The surface that the binder covers on its target, the endoribonuclease HigB, is a largely greasy patch built from helices and the loops beside them, with charged residues around it. HigB is the toxin half of a bacterial toxin-antitoxin pair. The binder is a nanobody, a single antibody domain that reaches its target mainly through three loops, CDR1, CDR2 and CDR3. Residues are numbered sequentially along each chain as shown.

Target, HigB: MIESFRNKALKRYWTKGDEKGLRADWRLRIKIILDAIEVAHSPEELDIIGFGFHALTGDKNGRYAITVSRNWRITFGWHNSDAIDLDLEDYHGK
Starting binder: QVQLQESGGGLVQPGGSLRLSCAASGTTISNRILGWYRQAPGKERELVASIVPLDFTGYAESVEGRFTISRDNVKNTLYLQMNSLKPEDTAMYYCRDRRANSWGQGTQVTVSS

A model of the two together, with the target as the first chain:
């Protein structure tokens, strides 16, 4: 289950159904990603074709990323069966 | 526990079609992360098609445009429609809930003239 957010627009969408803070061309993609995260019991379940799922390293160890667009990712931590600290991050120029 | 049983495999000529079925019991499949995998002789198992909530689907490059994954929530069954089959598609095919730690028996698909 999704437990917490770093990103306010993701939080408003998930908790209130308010998607106005999300780019219109990403809304369906973000809905698909969050619904999959909600039903997953471990992060490895999300390693599916088309998600670009991978574990992060270094100072982000214990976090994972799923592709929203070429340069943008949903990132999240994991604790027990819950996804924590969901964020929307720009990896452009990295 | 989810129990999945594959069926629908067989011998088919190149260019032919088959529809594989994966009957589920013990839970519903409507809100699950599911996939079809295959294992050819001497090769590792590979994910060929996946489906997640809201019916987002993904396909391995080798089968994209020829295979279609779908689910029927009324029949609690996952399908793989395989069209334009090639000898390279010969393999044991497995359906799997991504949560599961075990594999079923699979269903054999053989494409030869």
């Amino acid at each position: 289950m999704i437990e917490s957010f770093r990103n306010k627009a993701l939080k408003r969408y998930w908790t209130k159904g308010d998607e106005k803070g999300l780019r219109a061309d990403w809304r369906l993609r973000i809905k698909i990603i969050l619904d999959a995260i909600e039903v997953a019991h471990s992060p490895e379940e999300l390693d599916i074709i088309g998600f670009g799922f991978h574990a992060l390293t270094g100072d982000k160890n214990g976090r994972y990323a799923i592709t929203v667009s070429r340069n943008w990712r949903i990132t999240f931590g994991w604790h027990n069966s819950d996804a924590i600290d969901l964020d929307l991050e720009d990896y452009h120029g990295k | 526990q989810v129990q999945l049983q594959e069926s629908g495999g067989g011998l088919v000529q190149p260019g032919g079609s088959l529809r594989l079925s994966c009957a589920a019991s013990g839970t519903t499949i409507s809100n699950r992360i599911l996939g079809w995998y295959r294992q050819a002789p001497g090769k590792e198992r590979e994910l060929v098609a996946s489906i997640v909530p809201l019916d987002f689907t993904g396909y391995a490059e080798s089968v994209e445009g020829r295979f279609t994954i779908s689910r029927d929530n009324v029949k609690n069954t996952l399908y793989l429609q395989m069209n334009s089959l090639k000898p390279e598609d010969t393999a044991m095919y497995y359906c799997r809930d991504r949560r599961a730690n075990s594999w079923g028996q699979g269903t054999q698909v053989t494409v030869s003239s």

On the target, the helices contribute Arg29, Lys31, Ile32, Asp35, Ala36, Val39, Glu45 and Leu46, and the loops contribute Ala40, His41, Asp47, Ile48, Ile49, Gly50 and Phe51. In the starting binder, CDR2 lies along the greasy part: Val52 meets Ile48, Pro53 meets Asp35 and Val39, Leu54 meets Lys31 and Ile32, and Phe56 meets Ile32 and Phe51. Ile33 of CDR1 sits against Val39 and Glu45, framework Leu47 against Ile49, and Arg98 and Arg99 of CDR3 work around His41, Glu45 and Ile48.

Structures and outcomes here are all computed; no binding has been measured. Each trial alters the running best, which at first is the starting binder.

Q: Tyr59, in the binder's CDR2, makes only slight contact with the target's Ile49. What does the replacement Y59S do?

A: It is strongly favored by the calculation, and the design with Ser59 becomes the running best. Ser59 touches Ile49 as lightly as Tyr59 does, so the contacts do not explain the large gain.

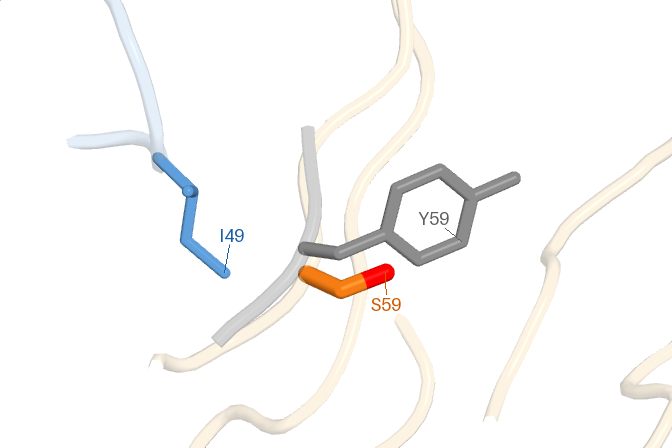
Y59S, with the old side chain in gray, the new one in orange and the target's Ile49 in blue. These views use one predicted model apiece and draw its polar contacts as dashes; the discussion ignores those that don't recur across predictions.

Q: Ile33, in the binder's CDR1, nestles against the target's Val39 and Glu45. What follows from the replacement I33F?

A: Predicted binding is greatly reduced, and Ile33 stays. The model of the variant is too uncertain for its contacts to be read. Phenylalanine is larger than isoleucine, so a likely reason is that the added bulk does not fit here.

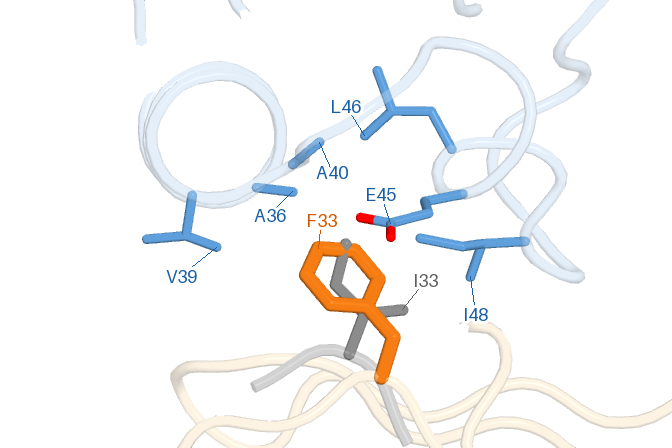
I33F, shown with target residues Val39, Glu45 and their neighbors.

Q: Arg99, in the binder's CDR3, hydrogen-bonds through its side chain to the backbone of the target's Val39, bonds to His41, and lies against His41 and Glu45. What happens with R99Y?

A: The variant ranks far worse than the running best, which is kept. No reliable placement emerges for Tyr99. The replacement removes a positive charge next to the target's negative Glu45, which may be part of the cost.

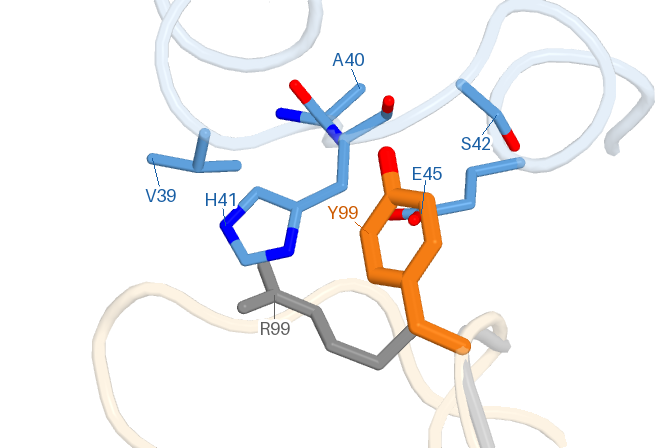
R99Y laid onto the earlier design's pose, with target residues Val39, His41 and Glu45 among those drawn.

Q: Phe56, in the binder's CDR2, rests on the target's Ile32, Gly50 and Phe51. How does the replacement F56L fare?

A: It is heavily disfavored by the calculation, so Phe56 remains. The predicted pose of the variant cannot be trusted in detail. Leucine is greasy too but has no aromatic ring, which suggests that the ring itself matters.

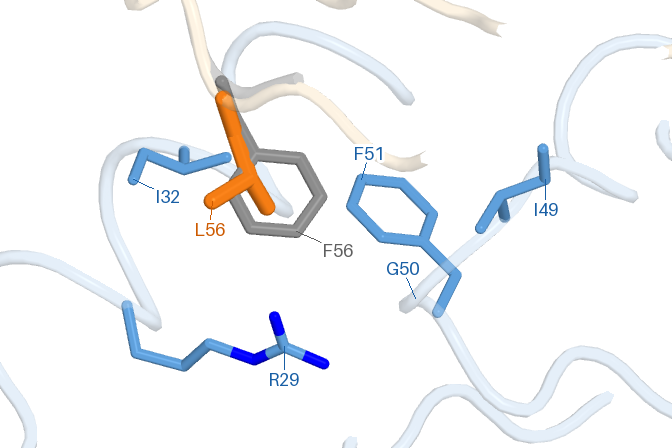
F56L laid onto the earlier design's pose, with target residues Ile32, Gly50 and Phe51 among those drawn.

Q: Asn31, in the binder's CDR1, just grazes the target's Val39. What does N31F change?

A: Predicted affinity is much lower, and Asn31 is retained. Phe31 also just grazes Val39, so the larger greasy side chain gains no firm hold on the target. The contacts leave the size of the loss unexplained.

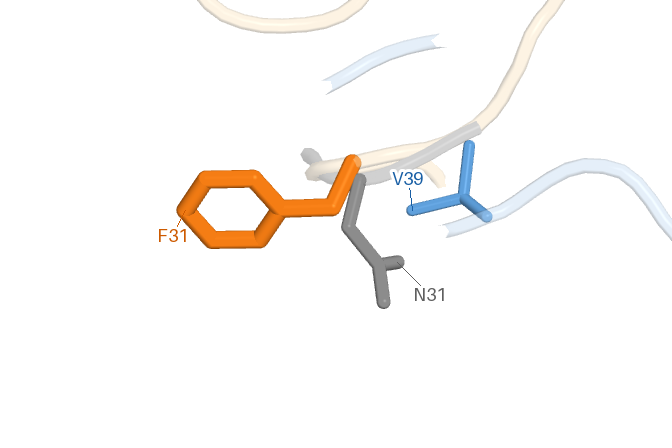
N31F, shown with the target's Val39.

Q: Phe56 of the binder again covers the target's Ile32, Gly50 and Phe51. What if the replacement is F56S, small and polar?

A: This replacement is predicted to diminish binding, a clear loss, and the running best stands. Ser56 still meets Ile32 but no longer reaches Gly50 or Phe51, and the binder's neighboring Leu54 loses its own contact with Ile32. A small polar side chain probably covers too little of this greasy surface.

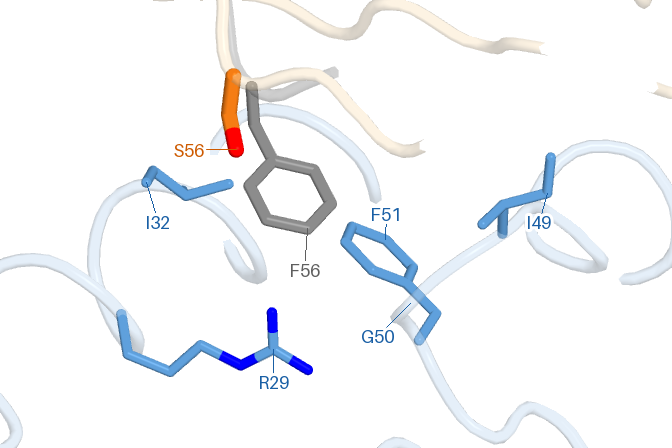
F56S, shown with target residues Ile32, Gly50 and Phe51 among others.

Q: At the same binder position, what does F56V do, a replacement that is smaller than phenylalanine yet still greasy?

A: The variant ranks far worse, and Phe56 is kept once more. Val56 holds Ile32 but loses Gly50 and Phe51. Leu54 again lets go of Ile32, while the binder's Pro53 picks up the target's Ala36. The likely reason is lost aromatic surface, which greasiness alone does not replace.

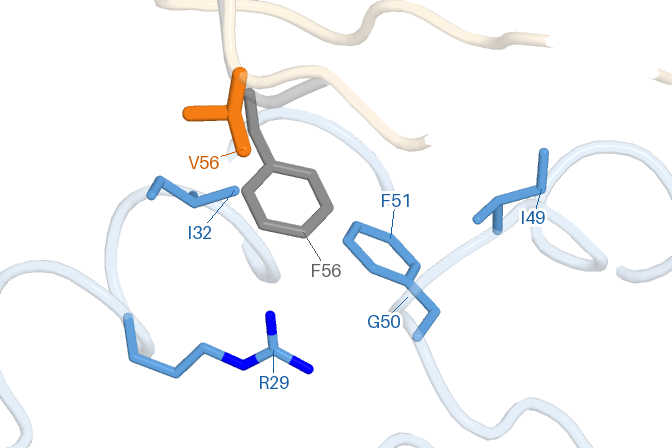
F56V, shown with target residues Ile32, Gly50 and Phe51 among others.

Q: Val52, in the binder's CDR2, sits on the target's Ile48. What is the effect of V52P?

A: Predicted binding is sharply reduced, and Val52 stays. Pro52 still sits on Ile48, and the binder's Ile33 even gains contact with that residue, so the listed contacts do not account for the loss. Proline restricts the backbone, and a disturbed loop is one possible cause.

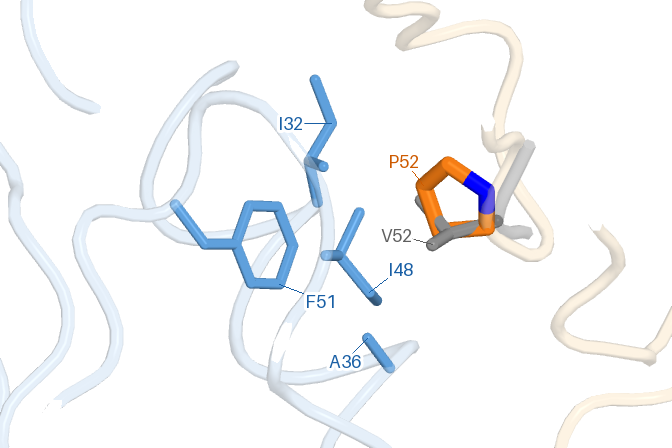
V52P, shown with target residues Ile48, Ala36, Ile32 and Phe51.

Q: Arg98, in the binder's CDR3, uses its side chain to hydrogen-bond to the backbone of the target's Glu44 and Asp47, and it also covers Glu45 and Ile48. What does R98A do to this busy position?

A: Predicted binding is improved, and the design carrying Ser59 and Ala98 becomes the running best. Ala98 keeps only the contact with Glu45; both hydrogen bonds go, and the binder's Phe56 loses Gly50. The gain therefore does not come from added contacts. Perhaps holding a large charged side chain in place here costs more than its bonds return.

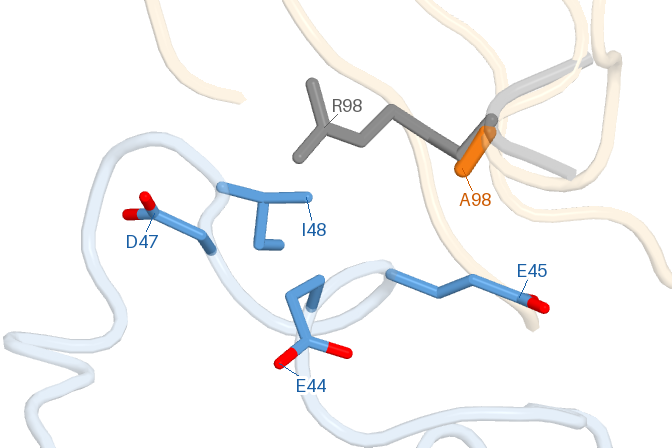
R98A, shown with target residues Glu44, Glu45, Asp47 and Ile48.

Q: With Ala98 in place, the binder's Ile33 is against the target's Val39. Does I33F behave differently in this new setting?

A: No: it is again strongly disfavored by the calculation, and Ile33 is kept. The variant's pose is once more too uncertain to interpret. The repeat fits the idea that phenylalanine is too bulky here, with or without Arg98 nearby.

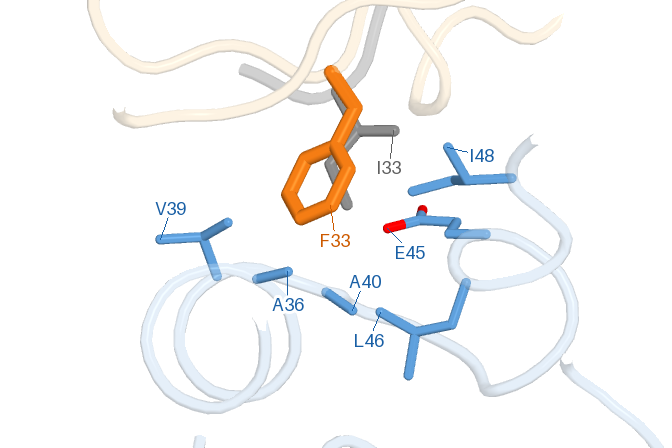
I33F in the design with Ala98, shown with target residues Val39, Glu45 and their neighbors.

Q: Ser50, in the binder's CDR2, sits on the target's Ile48 and hydrogen-bonds through its side chain to the backbone of Ile49. What does S50D bring?

A: Predicted binding is essentially unchanged, so the running best keeps Ser50. Asp50 preserves the bond to the backbone of Ile49 and touches both Ile48 and Ile49. The binder's Ile33 gains Ile48, while Arg99 loses its packing against Glu45. Aspartate, like serine, can form hydrogen bonds, which may be why it is tolerated.

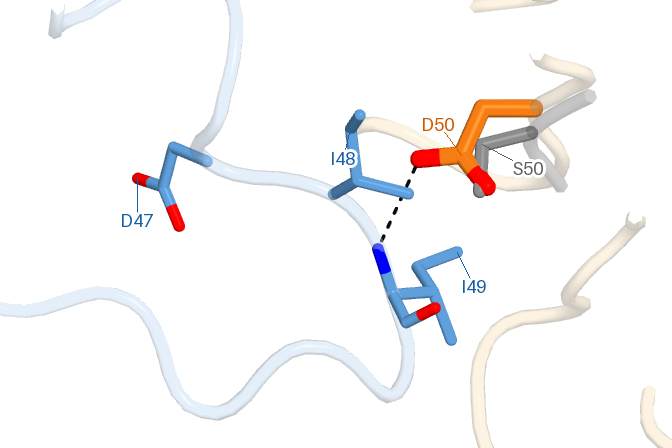
S50D, shown with target residues Asp47, Ile48 and Ile49.

Q: In the running best with Ala98, the binder's Phe56 touches the target's Ile32 and Phe51. What does F56L do in this setting?

A: Predicted affinity falls by a large margin, as it does when Arg98 is present, and Phe56 stays. No dependable pose is available for Leu56. The result again points to a need for an aromatic side chain.

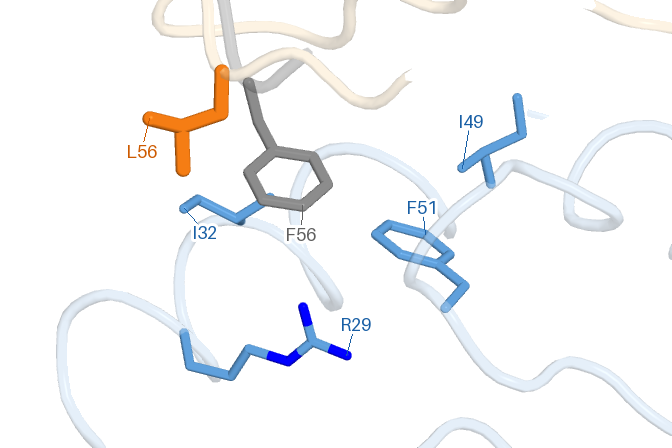
F56L in the design with Ala98, shown with target residues Ile32, Phe51, Arg29 and Ile49.

Q: Ala100, in the binder's CDR3, has no steady contact with the target. What comes of A100S, which adds a single small polar group?

A: The variant ranks much worse, and Ala100 is retained. Ser100 makes no steady contact either, but the neighboring Arg99 loses its salt bridge with the target's Glu45. That lost charge pairing may contribute, though it need not explain the whole drop.

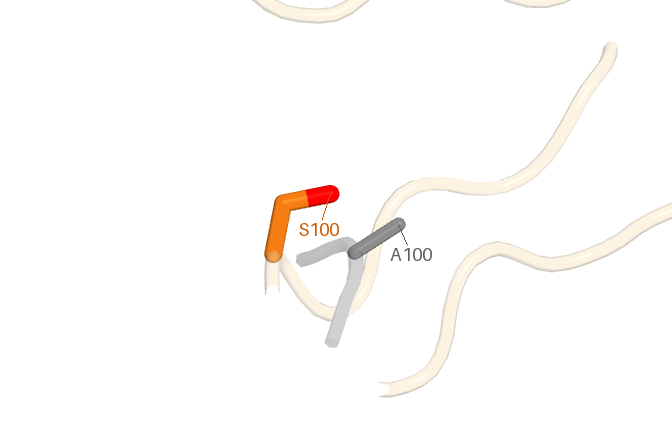
A100S, where no target residue is close enough to be drawn.

Q: The binder's Ile33 still rests on the target's Val39. What happens with I33T, a replacement that is more polar?

A: It is predicted to diminish binding greatly, so Ile33 holds its place. The variant's contacts cannot be read with confidence. Threonine is less greasy than isoleucine and probably suits the neighborhood of Val39 less well.

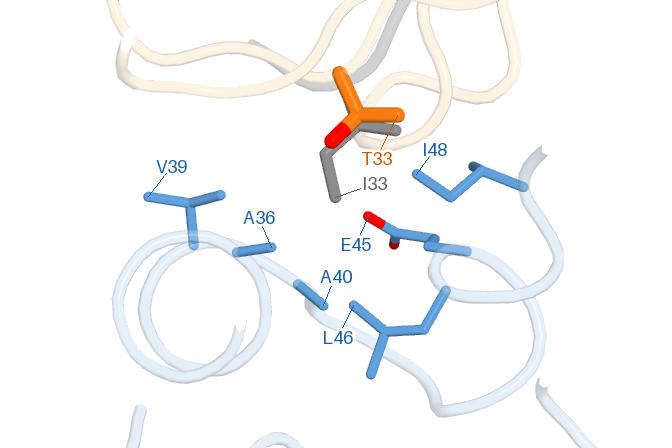
I33T laid onto the earlier design's pose, with target residues Val39, Glu45 and their neighbors.

Q: Arg99 of the binder now hydrogen-bonds through its side chain to the backbone of the target's Val39, packs against His41 and Glu45, and forms a salt bridge with Glu45. What does R99N do?

A: It is favored by the calculation, and the design with Ser59, Ala98 and Asn99 becomes the running best. Asn99 keeps the side-chain bond to the backbone of Val39, adds a hydrogen bond to Glu45, and bonds to His41 through its own backbone. The salt bridge and the packing are gone, and the binder's Pro53 loses Val39. A compact polar side chain apparently can serve this spot without a full charge.

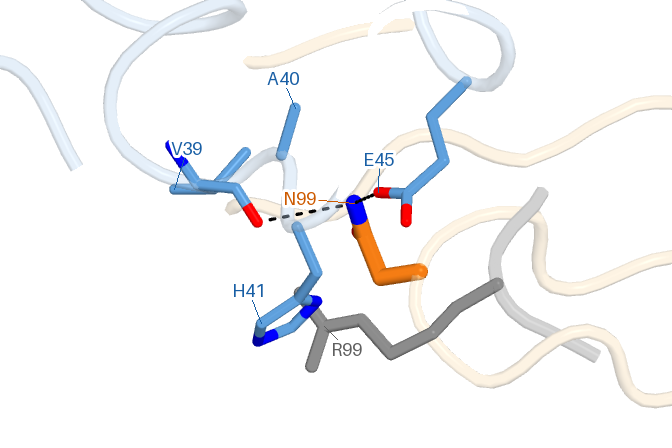
R99N, shown with target residues Val39, Ala40, His41 and Glu45.

Q: Ser50 of the binder still touches the target's Ile48 and bonds to the backbone of Ile49. What does S50A do, removing the polar group?

A: Predicted binding is far weaker, and Ser50 is kept. The model gives no firm pose for the variant. Alanine's side chain cannot form a hydrogen bond, so losing the one to Ile49 is a likely part of the cost.

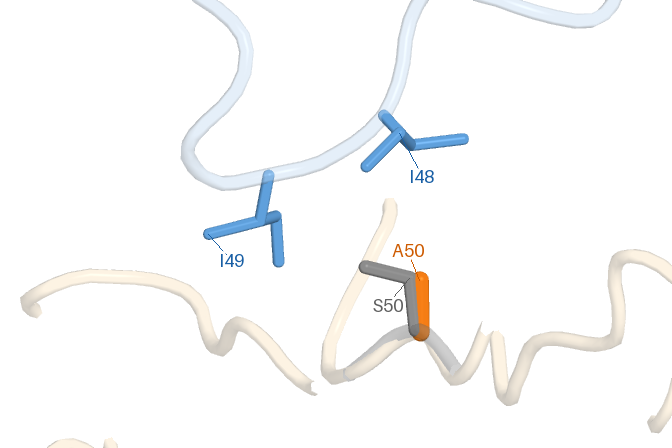
S50A laid onto the earlier design's pose, with target residues Ile48 and Ile49.

Q: Gly58, in the binder's CDR2, makes only a passing contact with the target's Ile49. What does G58K do?

A: The replacement is disfavored by a wide margin, and Gly58 stays. The variant's pose is not reliable enough to describe. A long, charged side chain is probably a poor match for a tight spot beside a greasy isoleucine.

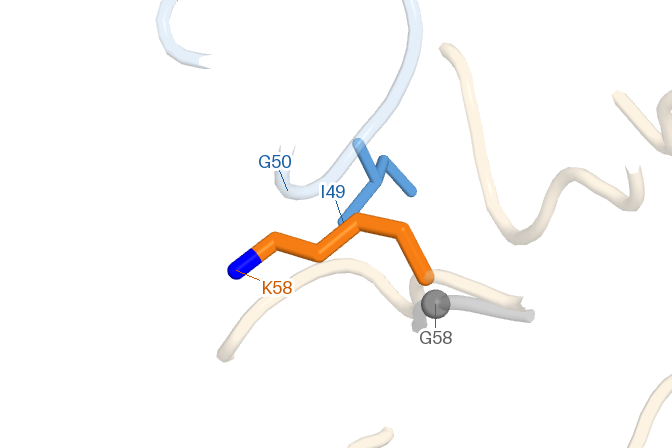
G58K laid onto the earlier design's pose, with target residues Ile49 and Gly50.

The best design overall is therefore the one carrying Y59S/R98A/R99N, which ranks far better than the starting binder in the calculation.

Final binder: QVQLQESGGGLVQPGGSLRLSCAASGTTISNRILGWYRQAPGKERELVASIVPLDFTGSAESVEGRFTISRDNVKNTLYLQMNSLKPEDTAMYYCRDANANSWGQGTQVTVSS

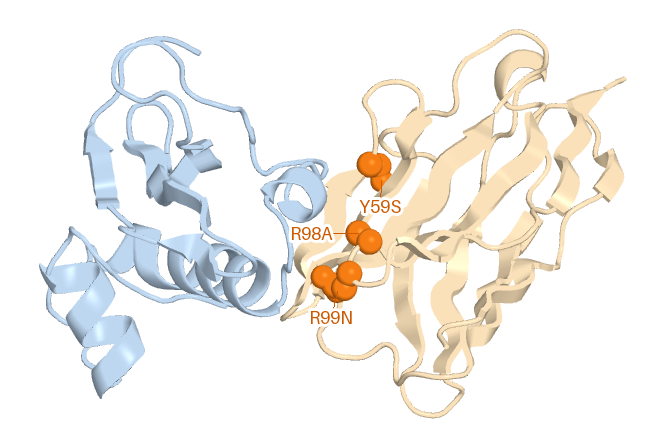
The whole final complex, with the target in pale blue, the binder in pale orange and the side chains that differ from the start as orange spheres.

What does this target want from a binder? The predictions favor a greasy core with a few well-placed polar contacts. Position 56 calls for an aromatic side chain over Ile32, Gly50 and Phe51: leucine, serine and valine all lose there. Position 33 favors isoleucine beside Val39 and Glu45, since both the larger phenylalanine and the more polar threonine fare far worse. Val52 on Ile48 is best left alone, at least where proline is the alternative.

Position 50 favors a side chain that can hydrogen-bond to the backbone of Ile49; serine and aspartate rank about equally, and alanine does not hold up. In CDR3, alanine is preferred to arginine at position 98, and asparagine to arginine at 99. Tyrosine fails at 99, but it was tried while Arg98 was still present, so the comparison with asparagine is not a clean one.

Edge positions deserve care too. Serine at 59 brings a large predicted gain that the contacts do not explain, while phenylalanine at 31, serine at 100 and lysine at 58 all bring large predicted losses. The predictions advise against adding bulk or charge at the rim without a clear partner on the target, and against counting contacts as a guide: Ala98 makes fewer than Arg98, yet ranks better.